The target is immunity protein 26 of a polymorphic toxin system from Bacteroidota.

Target sequence: MKNFELGSVYAIDTVKGIGIFQLVNIPEDKRHGVEMIRVSYDLYTEVPKSFQPVFDQDFFYIRFPVKAALKRKMINYIGHSDLIPGFKIPRYYRTPHYFNRDEWIIFDSETNQIEQVKTLTVEQLKLSTDSVWNIAFLKERLEEGWRLENWK

Starting minibinder sequence: MSIITEEELKELDKKFKKLAGNPEARRVYSFYEYIKKQGGTKEDLEEFVEIYEDSSVLKEIVSFIKKILKEK

Modelled complex:
Amino acid sequence: MKNFELGSVYAIDTVKGIGIFQLVNIPEDKRHGVEMIRVSYDLYTEVPKSFQPVFDQDFFYIRFPVKAALKRKMINYIGHSDLIPGFKIPRYYRTPHYFNRDEWIIFDSETNQIEQVKTLTVEQLKLSTDSVWNIAFLKERLEEGWRLENWK
Amino acid sequence: MSIITEEELKELDKKFKKLAGNPEARRVYSFYEYIKKQGGTKEDLEEFVEIYEDSSVLKEIVSFIKKILKEK
Repeated sequence: MKNFELGSVYAIDTVKGIGIFQLVNIPEDKRHGVEMIRVSYDLYTEVPKSFQPVFDQDFFYIRFPVKAALKRKMINYIGHSDLIPGFKIPRYYRTPHYFNRDEWIIFDSETNQIEQVKTLTVEQLKLSTDSVWNIAFLKERLEEGWRLENWK
Repeated sequence: MSIITEEELKELDKKFKKLAGNPEARRVYSFYEYIKKQGGTKEDLEEFVEIYEDSSVLKEIVSFIKKILKEK
């Protein structure tokens, strides 16, 4: 499907502008299978005419149910931009600990190993989460100006 | 708005705690915390089931949420 393939670009309407994001991973195993997107921090007044500049700026990764959001008509397919040759999603991710609010989980997606840390290193602050956000959660983060580097 | 009782929420928390450390449960934690922040709306719970219906790891949690949705 043209509107559901690697490189597909989508718009999500928020009260503060249009969020833009791109499909960068489609898991083959449905038991673990929420898509990964890369999300622009910028909110636009109109859909941009070219998408390459959008993702040349800062962005973050999350897991997001793209197919479900399309089915619910909560996001719009707006075009396509090829991923660069050799594109890979991150190997390492970070997530707040389930129950120890002053701790973080560092996840290595190649080994499936985790590390619990209380203080994020400079490099670990750059890690995106591989957590799933639903439609409403993504909208809220974009509207409040959330940024990865301030999430600690 | 909210269709989940305090007792049902405590049971969900317990079920998620049993899965601490599991990669799939870890990925859903932020979404679950968001559902709790919103009060456990019907829409959010339905979305959870739609996303995770085929999950082997989250099977018990999905089943419990389906029960909540059916009874409300």

All structures and binding outcomes described here were computed, and none was measured.

## Variant 1: Lys17Gly/Glu50Ile

In the binder's first helix, Lys17 lay against the target's Phe99, while Glu50, in the third, touched target Ala68 and paired with Arg72. Once both were replaced, the binder was predicted to bind more loosely. Glycine lost the aromatic contact, and isoleucine only grazed Ala68 and Arg72. Binder Glu47 took up the arginine, apparently without making up the difference.

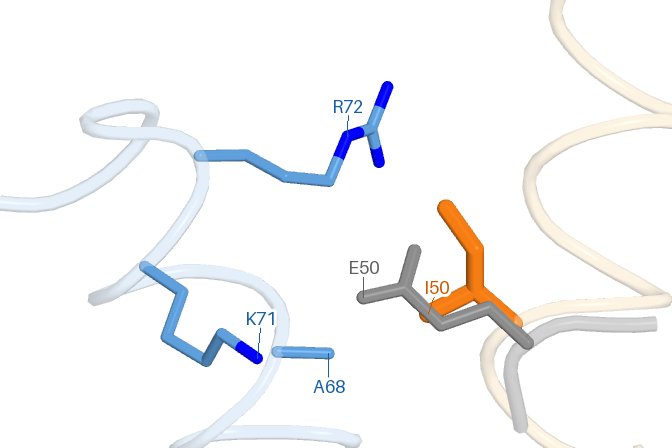
Glu50Ile beside target Ala68, Lys71 and Arg72, with the old side chain gray, the new one orange and target residues blue. Throughout, dashed lines are the polar contacts of just the one model drawn; the description keeps to bonds found in a majority of the models.

## Variant 2: Asp44Glu/Glu47Arg

Both original carboxylates, on the binder's third helix, hydrogen-bonded to the target's Asn134. With these replacements in place, predicted binding was far weaker than for the starting design. The variant could not be placed reliably on the target. An arginine near the target's Arg72 could be repelled, though that remains conjecture.

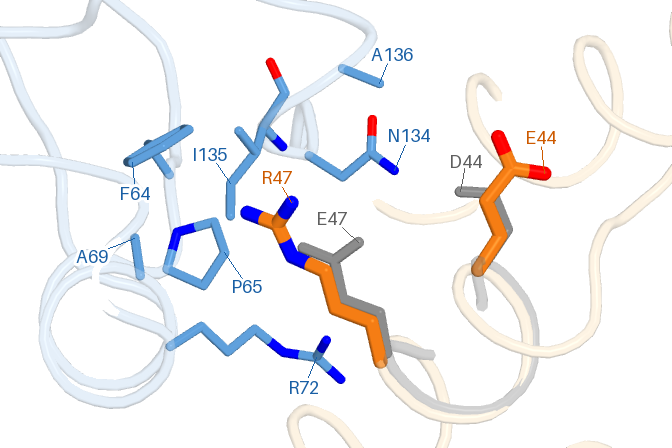
Asp44Glu/Glu47Arg laid onto the earlier pose, near target Pro65, Arg72 and Asn134.

## Variant 3: Arg26Met/Arg27His

These second-helix arginines both formed salt bridges with the target's Asp130, and Arg26 also rested on target Ile105 and Phe107. The computed outcome was a loss of binding. Methionine kept only Ile105, while histidine hydrogen-bonded to Asp130 and retained a main-chain bond to target Val132. Neutral partners probably served the aspartate less well than charged ones.

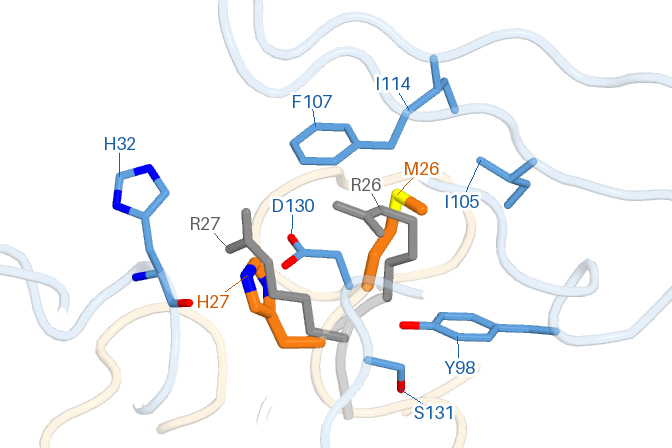
Arg26Met/Arg27His near target Ile105, Phe107 and Asp130.

## Variant 4: Asp54Gly/Ser55Gly

Both residues sat in the loop after the binder's third helix, just brushing the target's Arg31. The variant was predicted to hold the target less tightly. Neither glycine made a lasting contact, although binder Glu50 and Glu53 gained backbone hydrogen bonds with target Lys30. Removing an acid beside basic residues, or loosening the loop, may have been the cost.

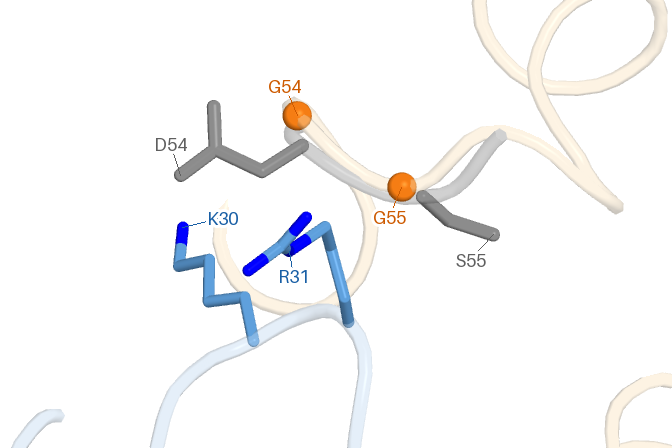
Asp54Gly/Ser55Gly beside target Lys30 and Arg31.

## Variant 5: Lys17Met/Lys37Ser

Binder Lys17 leaned on the target's Phe99, and Lys37, in the second helix, paired with target Glu140. With this pair in place, modelled binding was weaker than for the starting design. Methionine reached both Tyr98 and Phe99 of the target, but serine engaged nothing. The missing salt bridge was one possible cause, though the replacements were not separated.

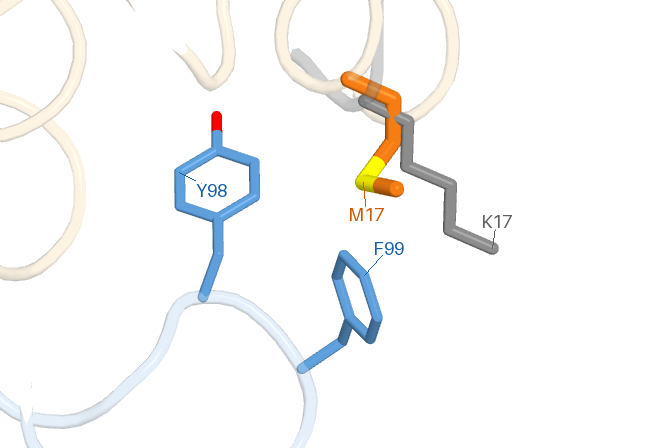
Lys17Met against target Tyr98 and Phe99.

## Variant 6: Ile51Val/Ser56Asp

Ile51, in the binder's third helix, rested on the target's Pro65, and loop residue Ser56 skimmed target Arg31. The predicted outcome was a gain in binding, and this variant became the current lead. Valine kept the proline contact with less bulk, and aspartate formed a salt bridge with Arg31. Binder Glu47 and Glu50 settled against target Arg72, while Asp44 let go of Asn134. Either the closer fit or the new charge pair could have helped.

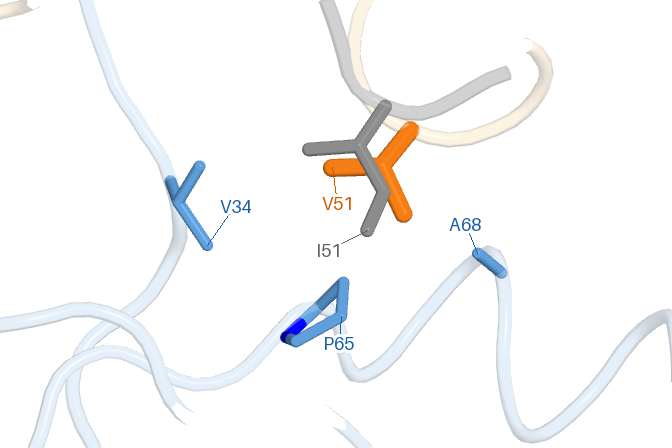
Ile51Val near target Val34, Pro65 and Ala68.

## Variant 7: Val51Phe/Asp56Gln

The same binder positions changed again, with Val51 starting on the target's Pro65 and Asp56 paired with Arg31. The variant was predicted to bind much more loosely. Glutamine lost the arginine. Phenylalanine spread across target Pro65, Ala68 and Asn134, but binder Phe31 and Glu47 lost hydrogen bonds to the target's backbone, suggesting that the ring had wedged the surfaces apart.

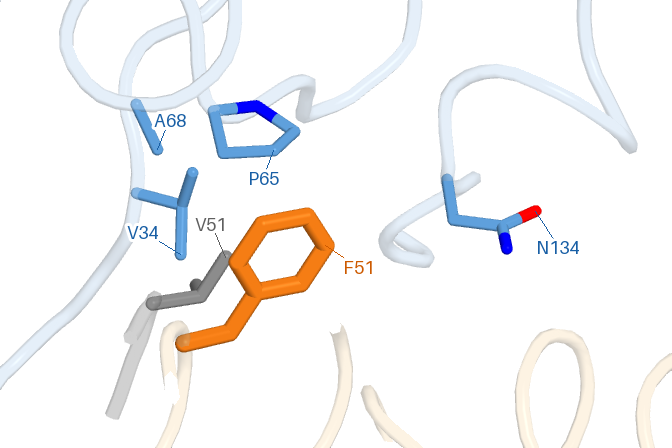
Val51Phe among target Val34, Pro65, Ala68 and Asn134.

## Variant 8: Arg27Gln/Asp54Leu

Binder Arg27 paired with the target's Asp130, despite lying near its like-charged Arg63, and Asp54 lightly touched target Lys30 and Arg31. With both neutralized, predicted binding was weaker than for the current lead. Glutamine preserved the main-chain bond to target Val132 but not the salt bridge, which binder Arg26 supplied instead. Leucine remained peripheral. Relief from Arg63 seemingly did not repay the lost charges.

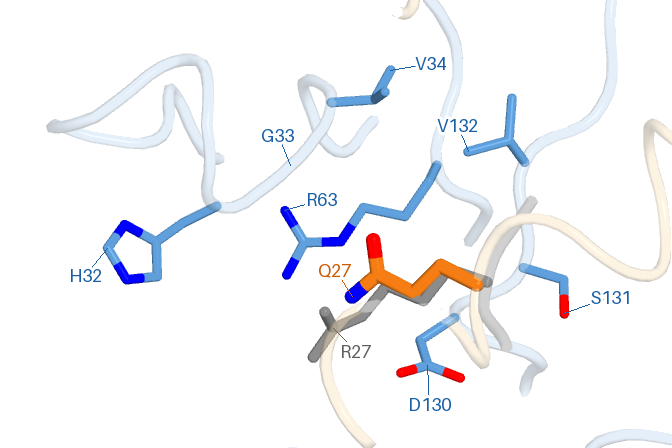
Arg27Gln near target Arg63, Asp130 and Val132.

## Variant 9: Ala20Thr/Glu43Phe

Binder loop residue Ala20 nestled against the target's Tyr98 and Phe99, with a backbone hydrogen bond to the tyrosine, while third-helix Glu43 grazed target Arg72. The computed outcome was no real change in binding, and the lead was retained. Threonine kept the packing without the hydrogen bond. Phenylalanine lay against target Arg72 and Met74, but binder Glu50 lost Arg72, so gains and losses may have cancelled.

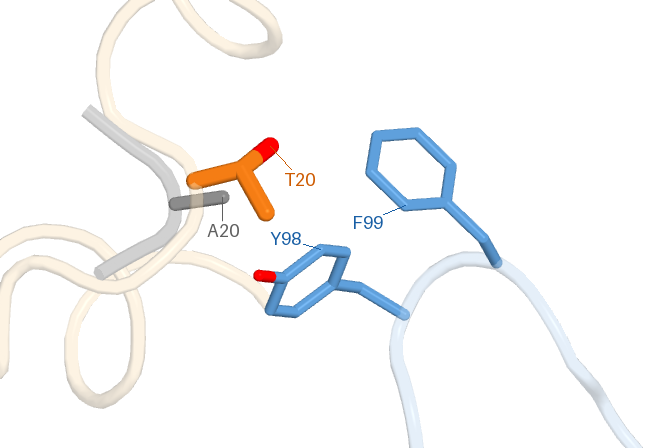
Ala20Thr beside target Tyr98 and Phe99.

## Variant 10: Glu24Lys/Tyr29Trp

On the binder's second helix, Glu24 touched the target's His32 and Tyr29 lay against its Tyr98. The variant was predicted to bind much as before and was not kept. Lysine found no regular partner, while tryptophan preserved the Tyr98 contact. The His32 contact looked dispensable, and either large ring seemed adequate at position 29.

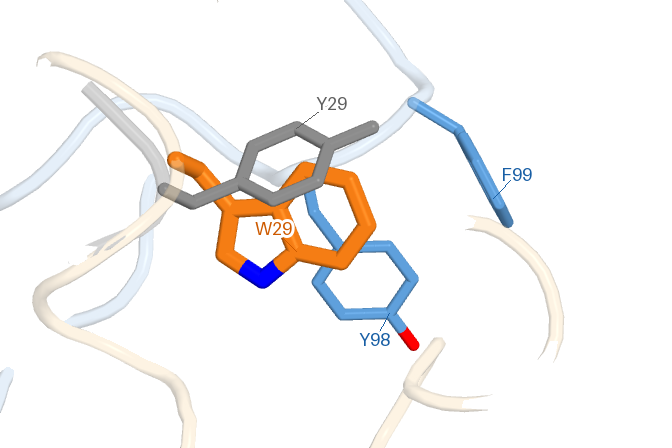
Tyr29Trp beside target Tyr98 and Phe99.

## Variant 11: Ser30Asn/Lys37Thr

Binder Ser30 hydrogen-bonded to the target's Ser131, and Lys37 paired with its Glu140. With these replacements, modelled binding was far weaker than for the current lead. Threonine lost the glutamate. Asparagine kept Ser131 and also pressed on target Trp133 and Phe137, while neighboring binder Phe31 stopped packing against Val132. I suspect crowding at position 30, although the lost charge pair could have contributed.

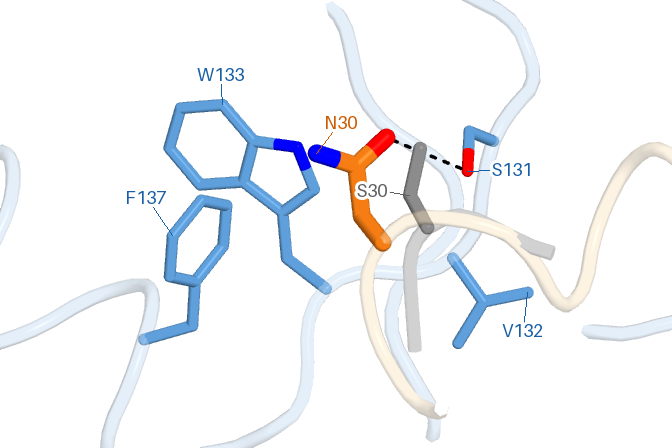
Ser30Asn among target Ser131, Val132, Trp133 and Phe137.

## Variant 12: Phe31Ile/Asp44Met

Phe31, in the binder's second helix, covered the target's Val132 and Asn134 and made a main-chain bond to Val132, while Asp44 now scarcely reached Asn134. The predicted outcome was a gain in binding, making this the current lead. Isoleucine kept the packing without that bond, and methionine only skimmed target Asn134 and Ala136. Binder Ser30 switched from target Ser131 to the Val132 backbone, and binder Glu46 paired with Arg72.

The slimmer isoleucine may have seated the helix better, though neither replacement was tested alone. Binder Lys37 also lost its salt bridge to target Glu140, so that pair was apparently not essential.

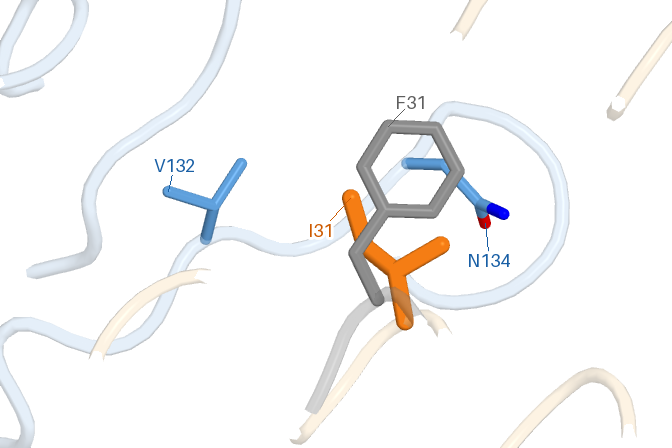
Phe31Ile against target Val132 and Asn134.

## Variant 13: Glu24Val/Asp54Glu

In this lead, binder Glu24 grazed the target's Arg31 and Asp54 paired with its Lys30. The variant was expected to bind as before, and the lead stood. Valine touched target His32, as did binder Val57, while the longer glutamate lost Lys30 and merely brushed Arg31. These peripheral contacts appeared to be exchangeable.

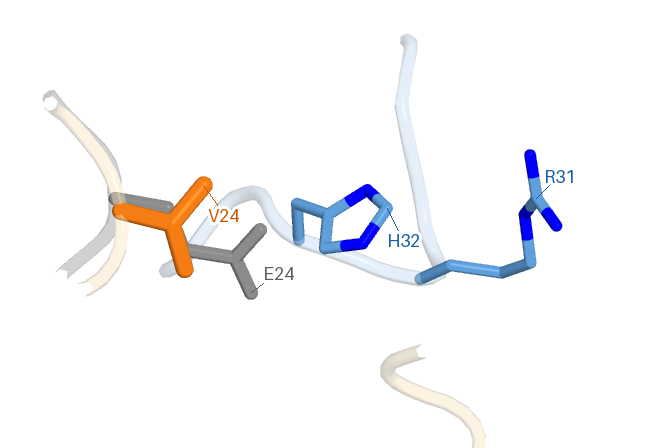
Glu24Val near target Arg31 and His32.

## Variant 14: Glu24Ala/Tyr29Ser

Binder Glu24 had only its faint contact with the target's Arg31, whereas Tyr29 rested on target Tyr98. With both shortened, predicted binding was far weaker than for the current lead. Alanine engaged nothing, serine hardly reached Tyr98, and binder Ala20 lost that tyrosine too. Since position 24 had tolerated lysine and valine, the missing ring was the likelier cause.

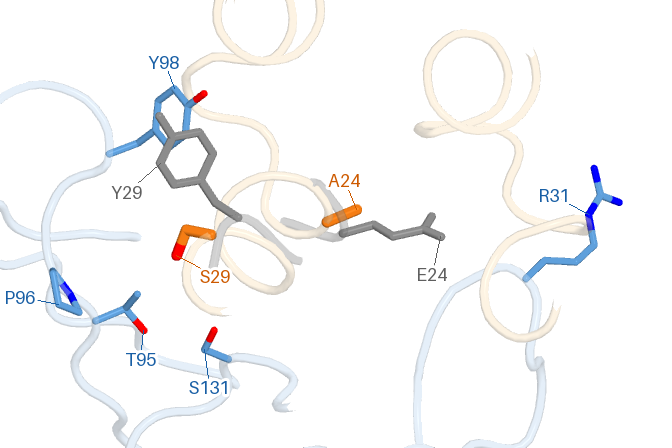
Glu24Ala/Tyr29Ser near target Arg31, Thr95, Tyr98 and Ser131.

## Variant 15: Lys17Gln/Asp56Glu

Binder Lys17 lay on the target's Phe99, and Asp56 paired with its Arg31. The computed outcome was essentially unchanged binding, and the variant was set aside. Glutamine kept Phe99, while glutamate had no consistent partner. That cautioned against crediting the Arg31 salt bridge alone for the predicted gain from Ile51Val/Ser56Asp.

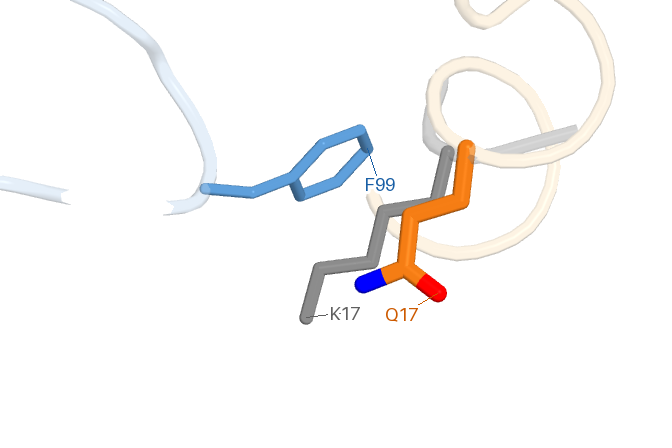
Lys17Gln against target Phe99.

## Variant 16: Ile4Leu/Lys17Leu

Ile4, near the binder's amino terminus, had no regular target contact, and Lys17 leaned on target Phe99. The variant was predicted to bind as tightly as the current lead, which stayed. Leu4 remained uninvolved and Leu17 kept the ring contact. Position 17 seemed to contribute through its carbon chain rather than its charge.

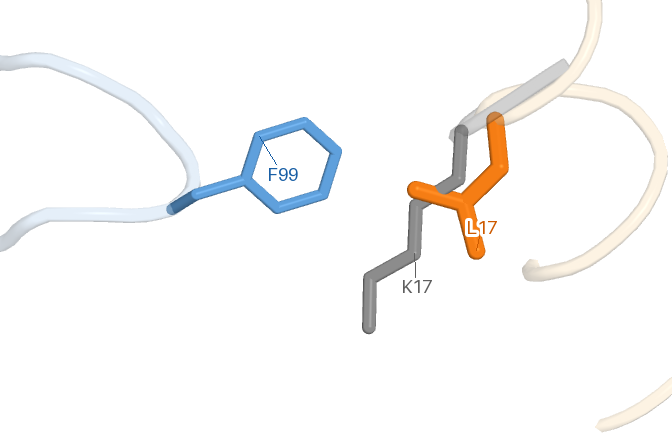
Lys17Leu against target Phe99.

## Variant 17: Glu47Asp/Val51Met

One turn apart on the binder's third helix, Glu47 lay against the target's Arg72 and Ile135, and Val51 against its Pro65. With these replacements, modelled binding was far weaker than for the current lead. No trustworthy binding arrangement emerged, so contacts could not explain the result. Aspartate may have been too short, or methionine, like phenylalanine earlier, too bulky.

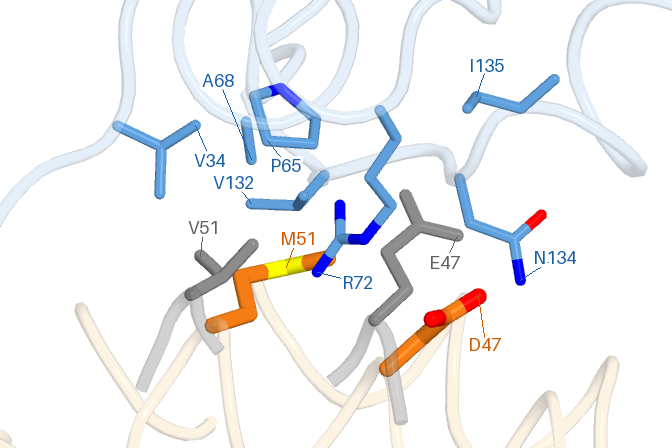
Glu47Asp/Val51Met near target Pro65, Arg72 and Ile135.

## Variant 18: Gly21Leu/Tyr34Ser

Binder loop residue Gly21 brushed the target's Tyr98, while second-helix Tyr34 covered target Ala136 and Phe137 and hydrogen-bonded to Glu140. The predicted outcome was a large loss of binding. Leucine made no lasting contact. Serine bonded to target Asn134 and still touched Phe137, and binder Lys37 and Gln38 took over Glu140. These polar contacts probably could not replace the ring, although leucine may also have strained the loop.

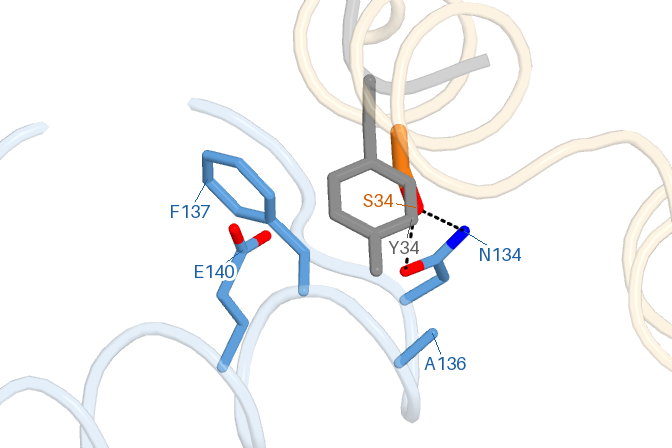
Tyr34Ser near target Asn134, Ala136, Phe137 and Glu140.

## Variant 19: Tyr34Trp/Glu50Leu

Binder Tyr34 combined packing on the target's Ala136 and Phe137 with its bond to Glu140, and Glu50 paired with target Lys71 and Arg72. The variant was predicted to bind far more loosely. Tryptophan kept the packing but lost the hydrogen bond, and leucine touched target Ala68 and Arg72 without the salt bridges. Both traded polar pairing for hydrophobic contact, and either could have been responsible.

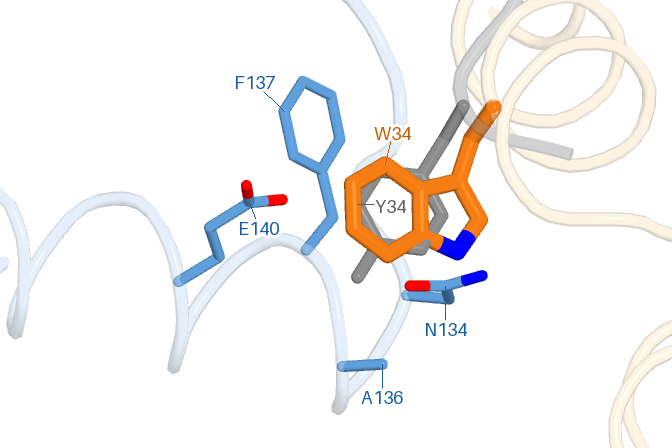
Tyr34Trp near target Ala136, Phe137 and Glu140.

## What the predictions favor

The best design was variant 12, carrying Phe31Ile/Asp44Met/Ile51Val/Ser56Asp. It had a confidently modelled interface and was predicted to bind far better than the starting design.

Final sequence: MSIITEEELKELDKKFKKLAGNPEARRVYSIYEYIKKQGGTKEMLEEFVEVYEDSDVLKEIVSFIKKILKEK

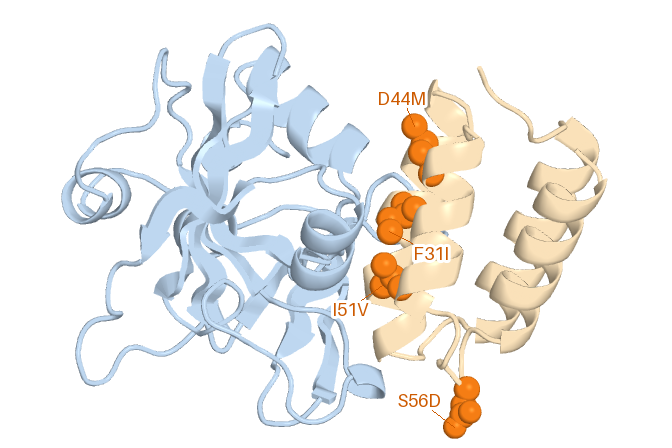
The final complex, with the target pale blue, the binder pale orange and side chains that differ from the start as orange spheres.

Because replacements came in pairs, single-position preferences remain inferences. On the binder's second helix, the predictions favor arginines at 26 and 27, near target Phe107 and Asp130, and a large aromatic at 29 against target Tyr98. Along the target's Val132 and Asn134, they favor a small serine at 30 and a compact isoleucine at 31. Tyrosine suits position 34, with its ring on target Ala136 and Phe137 and its hydroxyl reaching Glu140.

On the third helix, they favor glutamates at 46, 47 and 50 facing the target's basic Lys71 and Arg72 patch, and a small branched residue at 51 against Pro65. Aspartates at binder 54 and 56 complement target Lys30 and Arg31, though glutamate was tolerated at each. Binder positions 4, 17 and 24 appear permissive, with 17 best kept long enough to reach target Phe99.

The changes to avoid are added bulk at binder 30 or 51, loss of the rings at 29 and 34, and removal of the charges facing target Asp130 and Arg72. Extra contacts were not enough when the surrounding fit suffered.